Substitutions in an antibody Fv against the cold shock-like protein CspD

The target, CspD from Gammaproteobacteria: MATGTVKWFNNAKGYGFILPDEGIDDLFAHYSTISMDGYKTLKAGQPVSFEVEPGDKGLHAVNITVTEEAMA

The starting Fv: VH: EVQLVESGGGLVQPGGSLRLSCAASGFTSGFASIHWVRQAPGKGLEWLGEIQTDFGDTDYADSVKGRFTISADTSKNTAYLQMNSLRAEDTAVYYCARAIISSSGKLEVYWGQGTLVTVSS VL: DIQMTQSPSSLSASVGDRVTITCRASQDVSDWLAWYQQKPGKAPKLLIYSASSLESGVPSRFSGSGSGTDFTLTISSLQPEDFATYYCQQYLYTPDTFGQGTKVEIK

The two are predicted to dock like this:
């Protein structure tokens, strides 16, 4: 279980990147790994929790959950 | 197998409108993202825009923003490019492409064969 | 928008030659770069994705390298069927810009 903030997310592409709270590399975030019902999207600055897995682009976030507290 | 087929190209006068269709078949999962790319005669490829078909989110290149609209009908597995206020410089072969970026970041791309649009008096 | 600049715009080479095409992005695109081959009258064909990953079914004489802003497509031993135009494309940031193309002609 790791935490971080959304760097950016593009709705038309369905992916973006997360800045982890610990570590130095941005994490790839795909819409299919967002743990929410309905329209799966992220917004820059949102705090998130996630698991880290290896992938074709290095490390990426899975089981992404947005916290109830929205970032301003 | 995986197929994308464009249709709707043809001759149109400047200022006119035309709607292209991109019919997708042979996929085992739903739509991912459909892109439109054009190529003017003797020129390179130009990305025009994309749609995430499940929710309708779109992006456009500045060169066509405001004149072209991308839409989709998921019940027909078809995306559309509505082209308005056409100009001579819009003359091109128009391709649709299905680009899939997997959750691990792998790219898969499937292209249609293209449809010619000629904008001329 | 990210500008993608290919070099050279065209080249002539003999069968068996090693061919190198470069692509420069105006901004860092990490390894989110694809290479396409296009023959006259045909749709583009994906050769390389993620800067260096070879697409299934593409001959091993094709290879890609680079990250960030400078990328290279190499054909280790040019074959007659490699006569085509080659495009790079960054796909990290919208718009998904293509390079202007490199036409490879057989001497």
């Amino acid at each position: 279980m790791a935490t971080g903030t959304v760097k950016w997310f593009n709705n038309a592409k369905g992916y973006g990147f997360i800045l982890p709270d610990e570590g130095i590399d941005d994490l790839f975030a795909h819409y299919s790994t967002i743990s929410m019902d309905g329209y799966k999207t992220l917004k820059a600055g949102q705090p998130v929790s996630f698991e880290v897995e290896p992938g074709d682009k290095g490390l990426h976030a899975v089981n992404i959950t947005v916290t109830e507290e929205a970032m301003a | 197998e995986v197929q994308l087929v464009e249709s709707g190209g043809g001759l149109v006068q400047p200022g006119g409108s035309l709607r292209l269709s991109c019919a997708a078949s042979g996929f085992t999962s739903g739509f991912a993202s459909i892109h439109w790319v054009r190529q003017a005669p003797g020129k390179g490829l130009e990305w025009l825009g994309e749609i995430q078909t499940d929710f309708g989110d779109t992006d456009y290149a500045d060169s066509v923003k405001g004149r072209f609209t991308i839409s989709a009908d998921t019940s027909k597995n078809t995306a559309y490019l509505q082209m308005n206020s056409l100009r001579a410089e819009d003359t091109a072969v128009y391709y649709c492409a299905r680009a899939i970026i997997s959750s691990s970041g792998k790219l898969e791309v499937y292209w249609g064969q293209g449809t010619l649009v000629t904008v001329s008096s | 928008d990210i500008q993608m600049t290919q070099s050279p715009s065209s080249l002539s080479a003999s069968v068996g030659d090693r061919v190198t095409i470069t692509c420069r992005a105006s901004q860092d695109v990490s390894d989110w770069l694809a290479w396409y081959q296009q023959k006259p009258g045909k749709a583009p064909k994906l050769l390389i994705y993620s800067a260096s990953s070879l697409e299934s079914g593409v001959p091993s004489r094709f290879s890609g390298s680079g990250s960030g802003t400078d990328f290279t497509l190499t054909i280790s031993s040019l074959q007659p069927e490699d006569f085509a135009t080659y495009y790079c494309q960054q796909y990290l940031y919208t718009p998904d810009t293509f390079g202007q193309g490199t036409k490879v002609e057989i001497k």

The site centered on strands bearing Trp8, Tyr15, Phe17, Phe28 and His30, flanked by loops carrying Ala12, Lys13, Tyr39 and Lys57. Target residues have no prefix here, while H: and L: mark the antibody's heavy and light chains, each numbered sequentially. Every structure and every verdict on binding came from computation, not experiment.

The first step, L:Y93V in CDR-L3, left computed binding about level. Valine lay against Trp8 as tyrosine had, and L:Thr94 gained contact with Lys13, so a ring seemed unnecessary here. The starting design stayed in place.

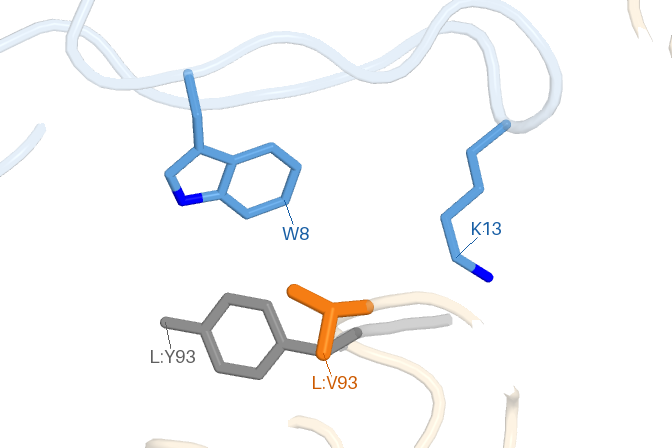
L:Y93V beside Trp8 and Lys13, with the old side chain gray, the new one orange and target residues blue. In every panel, a dashed line is a polar contact in that particular model; the text counts only contacts that most of the models share.

Combining H:G105Y, L:S50A and L:D96A made a far poorer predicted binder, which could not be placed reliably on the target. The alanines removed side chains that had hydrogen-bonded to Lys57 and formed a salt bridge with Lys13, while tyrosine added bulk near Phe28. Any of these could have mattered.

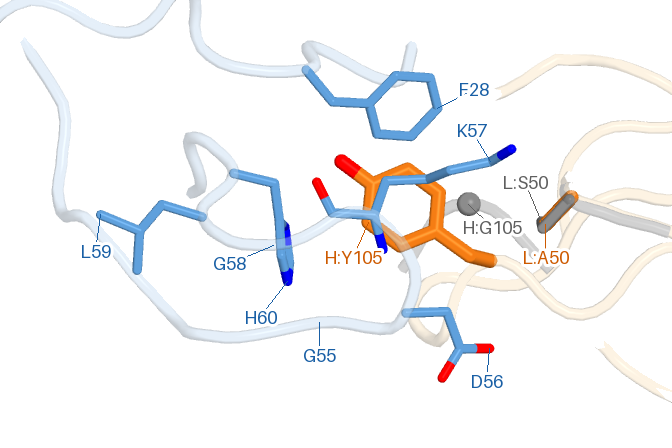
H:G105Y and L:S50A laid onto the earlier design's pose, near Phe28, Asp56, Lys57 and His60.

With H:G105L alone, in CDR-H3, computed binding hardly moved. Glycine had only grazed Phe28, Asp56 and Lys57, whereas leucine rested against Phe28 and Lys57. There was evidently room, but filling it brought no clear benefit, and glycine stayed.

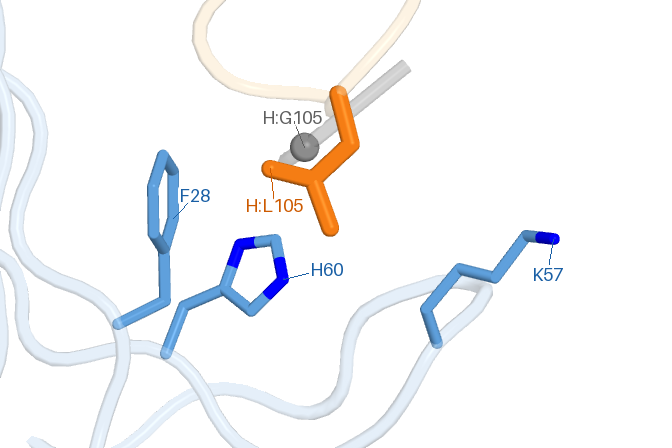
H:G105L with Phe28, Lys57 and His60.

H:S102E, in the same loop, gave a better predicted binder and became the best design so far. Serine and glutamate both merely brushed Phe28 and His30, so the contacts did not explain the gain.

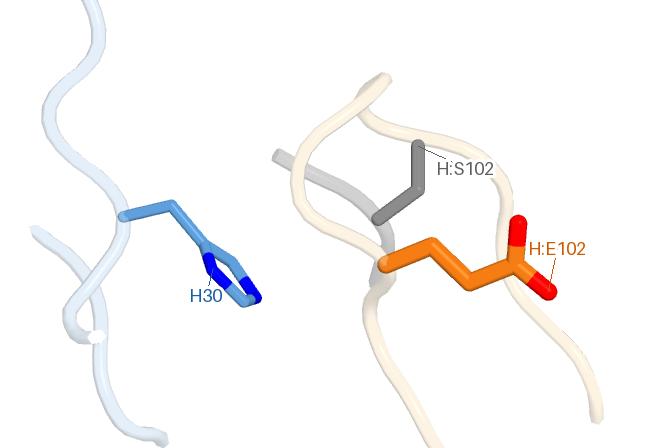
H:S102E near His30.

Computed binding went down with L:Y93G, which was set aside. Tyrosine had leaned on Trp8, but glycine made no consistent contact. Since valine had been tolerated, the position probably needed some nonpolar side chain to cover the indole ring.

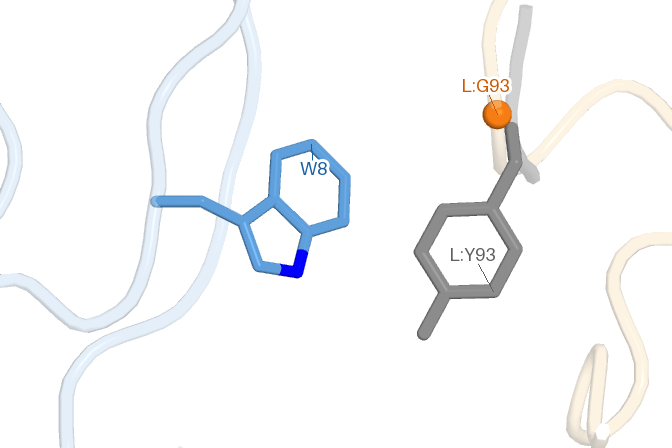
L:Y93G next to Trp8.

The next step joined H:F55Y, H:S103K and L:T94S, and computed binding went up. H:Tyr55 preserved phenylalanine's contact with Tyr39. H:Lys103 retained the backbone hydrogen bond and packing with His30, lost the backbone bond to His60, and stretched to the target's helical Thr33. L:Ser94, like threonine, only skimmed Asn10 and Lys13. Lysine's longer reach may have helped, but no substitution was tested alone, and all three were carried forward.

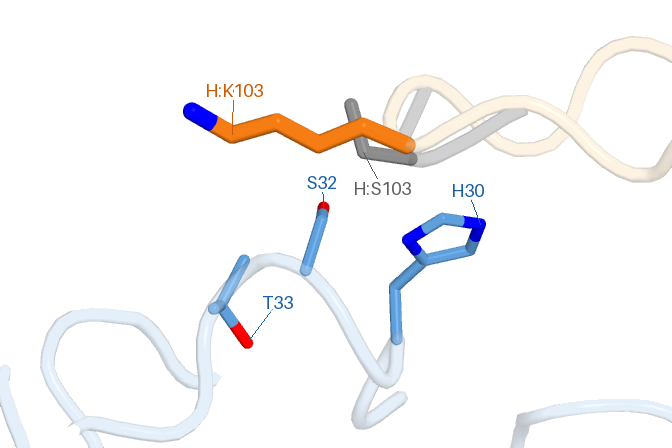
H:S103K with the target's His30, Ser32 and Thr33.

H:D57S, in CDR-H2, produced a poorer predicted binder than this new best design. Serine still touched Asn11 and Ala12 and hydrogen-bonded to Tyr39, but no longer nestled against that tyrosine. Aspartate, which was retained, perhaps contributed through its size or charge as well as its hydrogen bond.

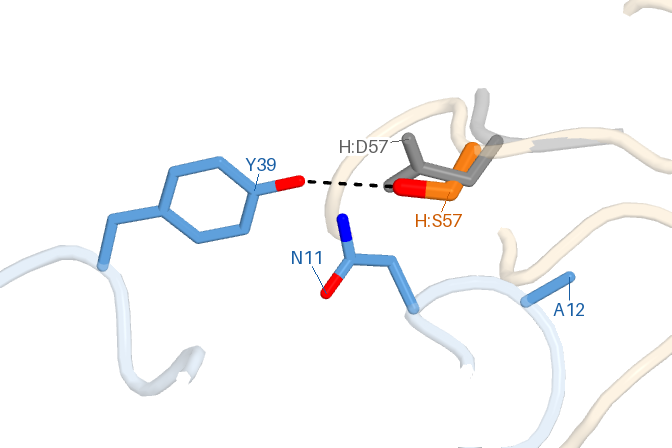
H:D57S among Asn11, Ala12 and Tyr39.

Changing CDR-H1 with H:F31W made little difference to computed binding. Phenylalanine had lain against Ala12, Lys13, Gly14 and Tyr31, with a backbone hydrogen bond to Tyr31. Tryptophan gave up that bond and Ala12, but reached Tyr39 and hydrogen-bonded to the Lys13 backbone. The trade appeared even, and phenylalanine remained.

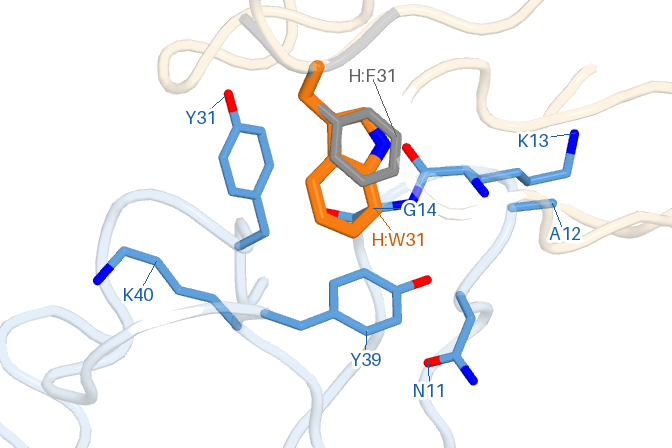
H:F31W with Ala12, Lys13, Gly14, Tyr31 and Tyr39.

After L:W32Y, in CDR-L1, computed binding fell sharply. Tryptophan had spanned Tyr15, Phe17, Phe28 and Lys57, while tyrosine reached only the two phenylalanines. A new hydrogen bond from L:Ser94 to Asn10 did not compensate. The broad double ring, which stayed, was probably needed to cover this aromatic surface.

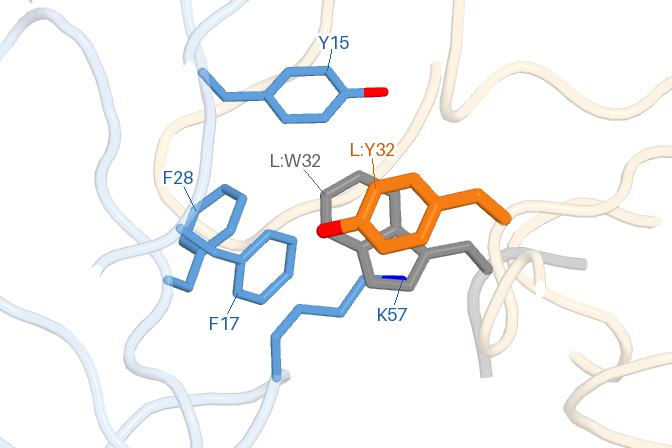
L:W32Y against Tyr15, Phe17, Phe28 and Lys57.

H:T58I, in CDR-H2, yielded a poorer predicted binder and was dropped. Both residues sat at the fringe of Ala12, so the contacts offered no explanation.

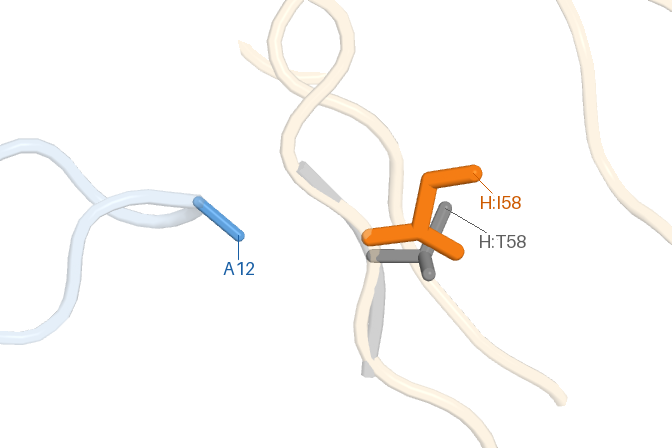
H:T58I near Ala12.

At the same position, H:T58S left computed binding essentially unchanged, and threonine was kept. Serine was just as marginal to Ala12. Taken with isoleucine, this hinted that a small, hydroxyl-bearing residue suited the antibody's own loop.

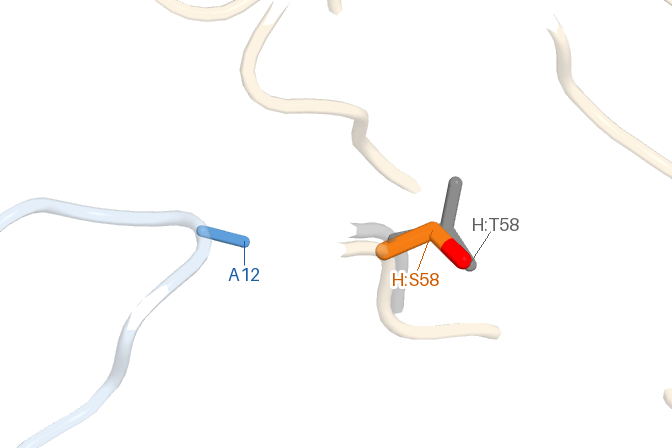
H:T58S near Ala12.

Together, H:Y55W, H:D57N and L:Y93D sent computed binding far down, and none was kept. Tryptophan added Gly38 to the Tyr39 contact, and asparagine reproduced aspartate's contacts without its charge. L:Asp93, however, left Trp8 and only brushed Asn10 and Lys13, while L:Leu92 lost Phe17. Uncovering those rings was a plausible cause, echoing the earlier glycine, although the substitutions were not separated.

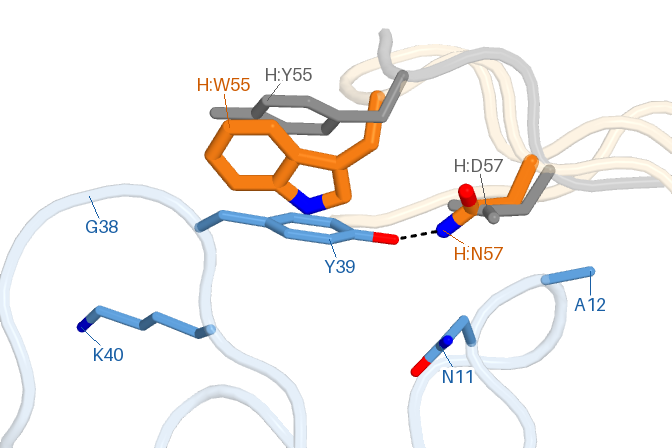
H:D57N and H:Y55W with Asn11, Ala12, Gly38 and Tyr39.

H:Y55V on its own was a poorer predicted binder than the best design so far. Valine still met Tyr39, and H:Asp57 gained a hydrogen bond to Asn11, but a short branched side chain presumably covered less of Tyr39 than a ring did.

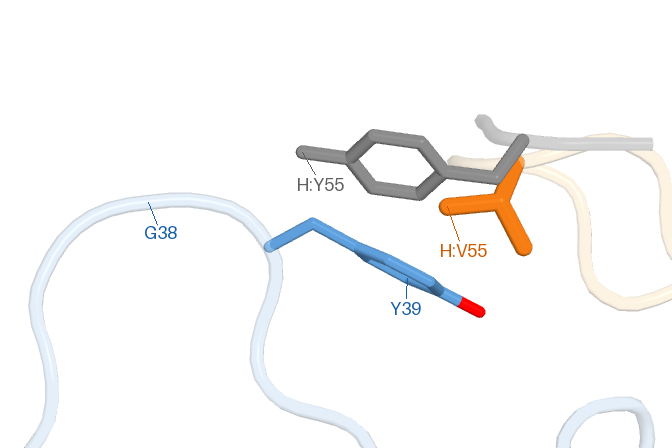
H:Y55V beside Gly38 and Tyr39.

Computed binding also went down with H:Y55S. Serine stayed in touch with Tyr39, while H:Lys103 lost its backbone hydrogen bond to His30. A hydroxyl without the ring was apparently insufficient, and H:Tyr55 survived both steps.

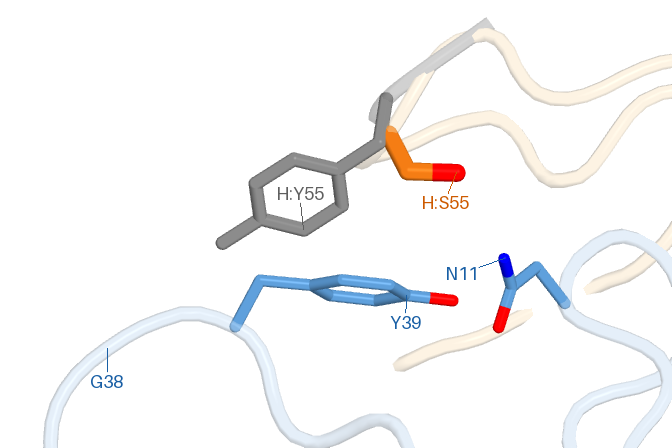
H:Y55S with Asn11, Gly38 and Tyr39.

The combination of H:Y55M, L:Y91F and L:L92S was a much poorer predicted binder, discarded with no dependable model of the complex. Beforehand, H:Tyr55 had met Tyr39, both light-chain residues had made backbone hydrogen bonds to Tyr15, and L:Leu92 had covered Trp8 and Phe17. Putting a small polar serine against those rings may have been costly, but its share was unknown.

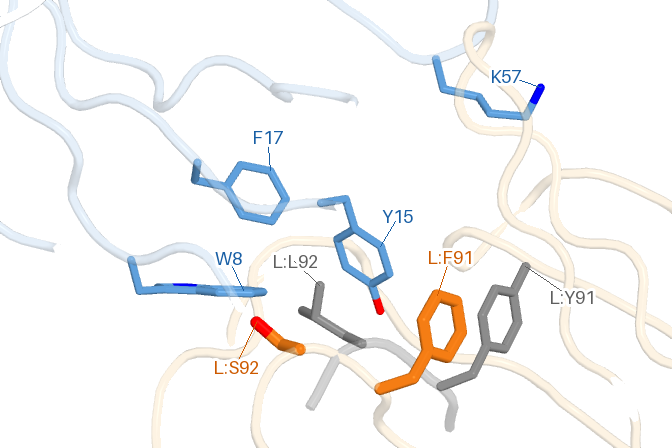
L:L92S and L:Y91F with Trp8, Tyr15, Phe17 and Lys57.

With H:S33T, in CDR-H1, computed binding went up, and the substitution joined the best design so far. Threonine kept serine's hydrogen bond to the Ala12 backbone. Elsewhere, H:Ile101 gained contact with Phe28, and H:Phe31 lost its backbone bond to Tyr31. The added methyl group may have subtly reseated the loops.

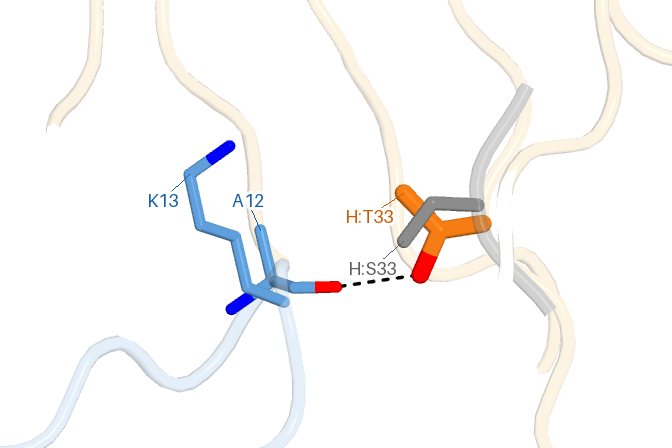
H:S33T beside Ala12 and Lys13.

H:S104H, in CDR-H3, drove computed binding steeply down and was not adopted. Serine's backbone had hydrogen-bonded to the backbone of Asp56, whereas histidine only grazed Asp56 and His60, and H:Asp57 lost its packing against Tyr39. The bulkier ring probably prevented the two backbones from approaching closely.

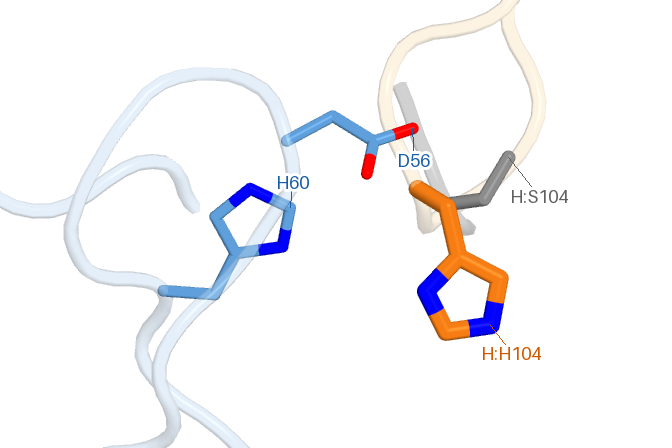
H:S104H near Asp56 and His60.

The best design overall carried H:S33T, H:F55Y, H:S102E, H:S103K and L:T94S. It was a far better predicted binder than the start, with a moderately confident modelled interface.

Its sequence: VH: EVQLVESGGGLVQPGGSLRLSCAASGFTSGFATIHWVRQAPGKGLEWLGEIQTDYGDTDYADSVKGRFTISADTSKNTAYLQMNSLRAEDTAVYYCARAIIEKSGKLEVYWGQGTLVTVSS VL: DIQMTQSPSSLSASVGDRVTITCRASQDVSDWLAWYQQKPGKAPKLLIYSASSLESGVPSRFSGSGSGTDFTLTISSLQPEDFATYYCQQYLYSPDTFGQGTKVEIK

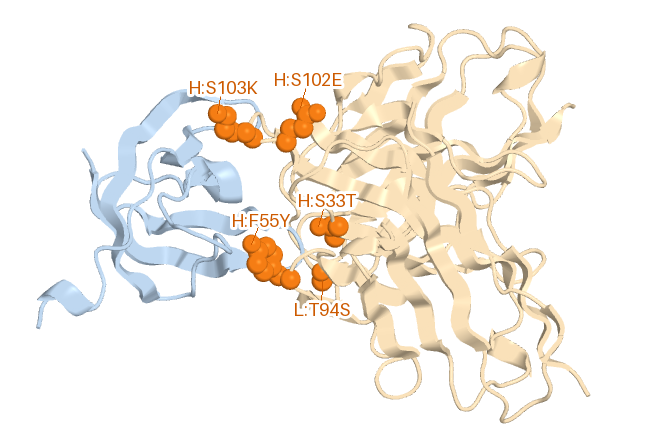
The whole final complex, with the target pale blue, the binder pale orange and side chains that differ from the start as orange spheres.

What the predictions favored above all was broad, nonpolar cover for the target's aromatic strands. That meant tryptophan at L:32 across Tyr15, Phe17 and Phe28, supported by L:Leu92 and H:Ile101, and a residue such as tyrosine or valine at L:93 over Trp8. Tyr39 was best served by a ring at H:55 and aspartate at H:57. The predictions also preferred threonine at H:33 to hydrogen-bond with Ala12, small serine at H:104 beside Asp56, and glutamate at H:102, for unclear reasons. Lysine at H:103 had support only in combination.

Around that core, the final model paired Lys13 with H:Glu50 and L:Asp96, and Lys57 with L:Asp31 and L:Ser50, although none of these partners was tested singly. The predictions argued against shrinking L:32, H:55 or H:57, stripping the side chain from L:93, and placing histidine at H:104 or isoleucine at H:58. Simply adding bulk at H:31 or H:105 brought no clear computed gain.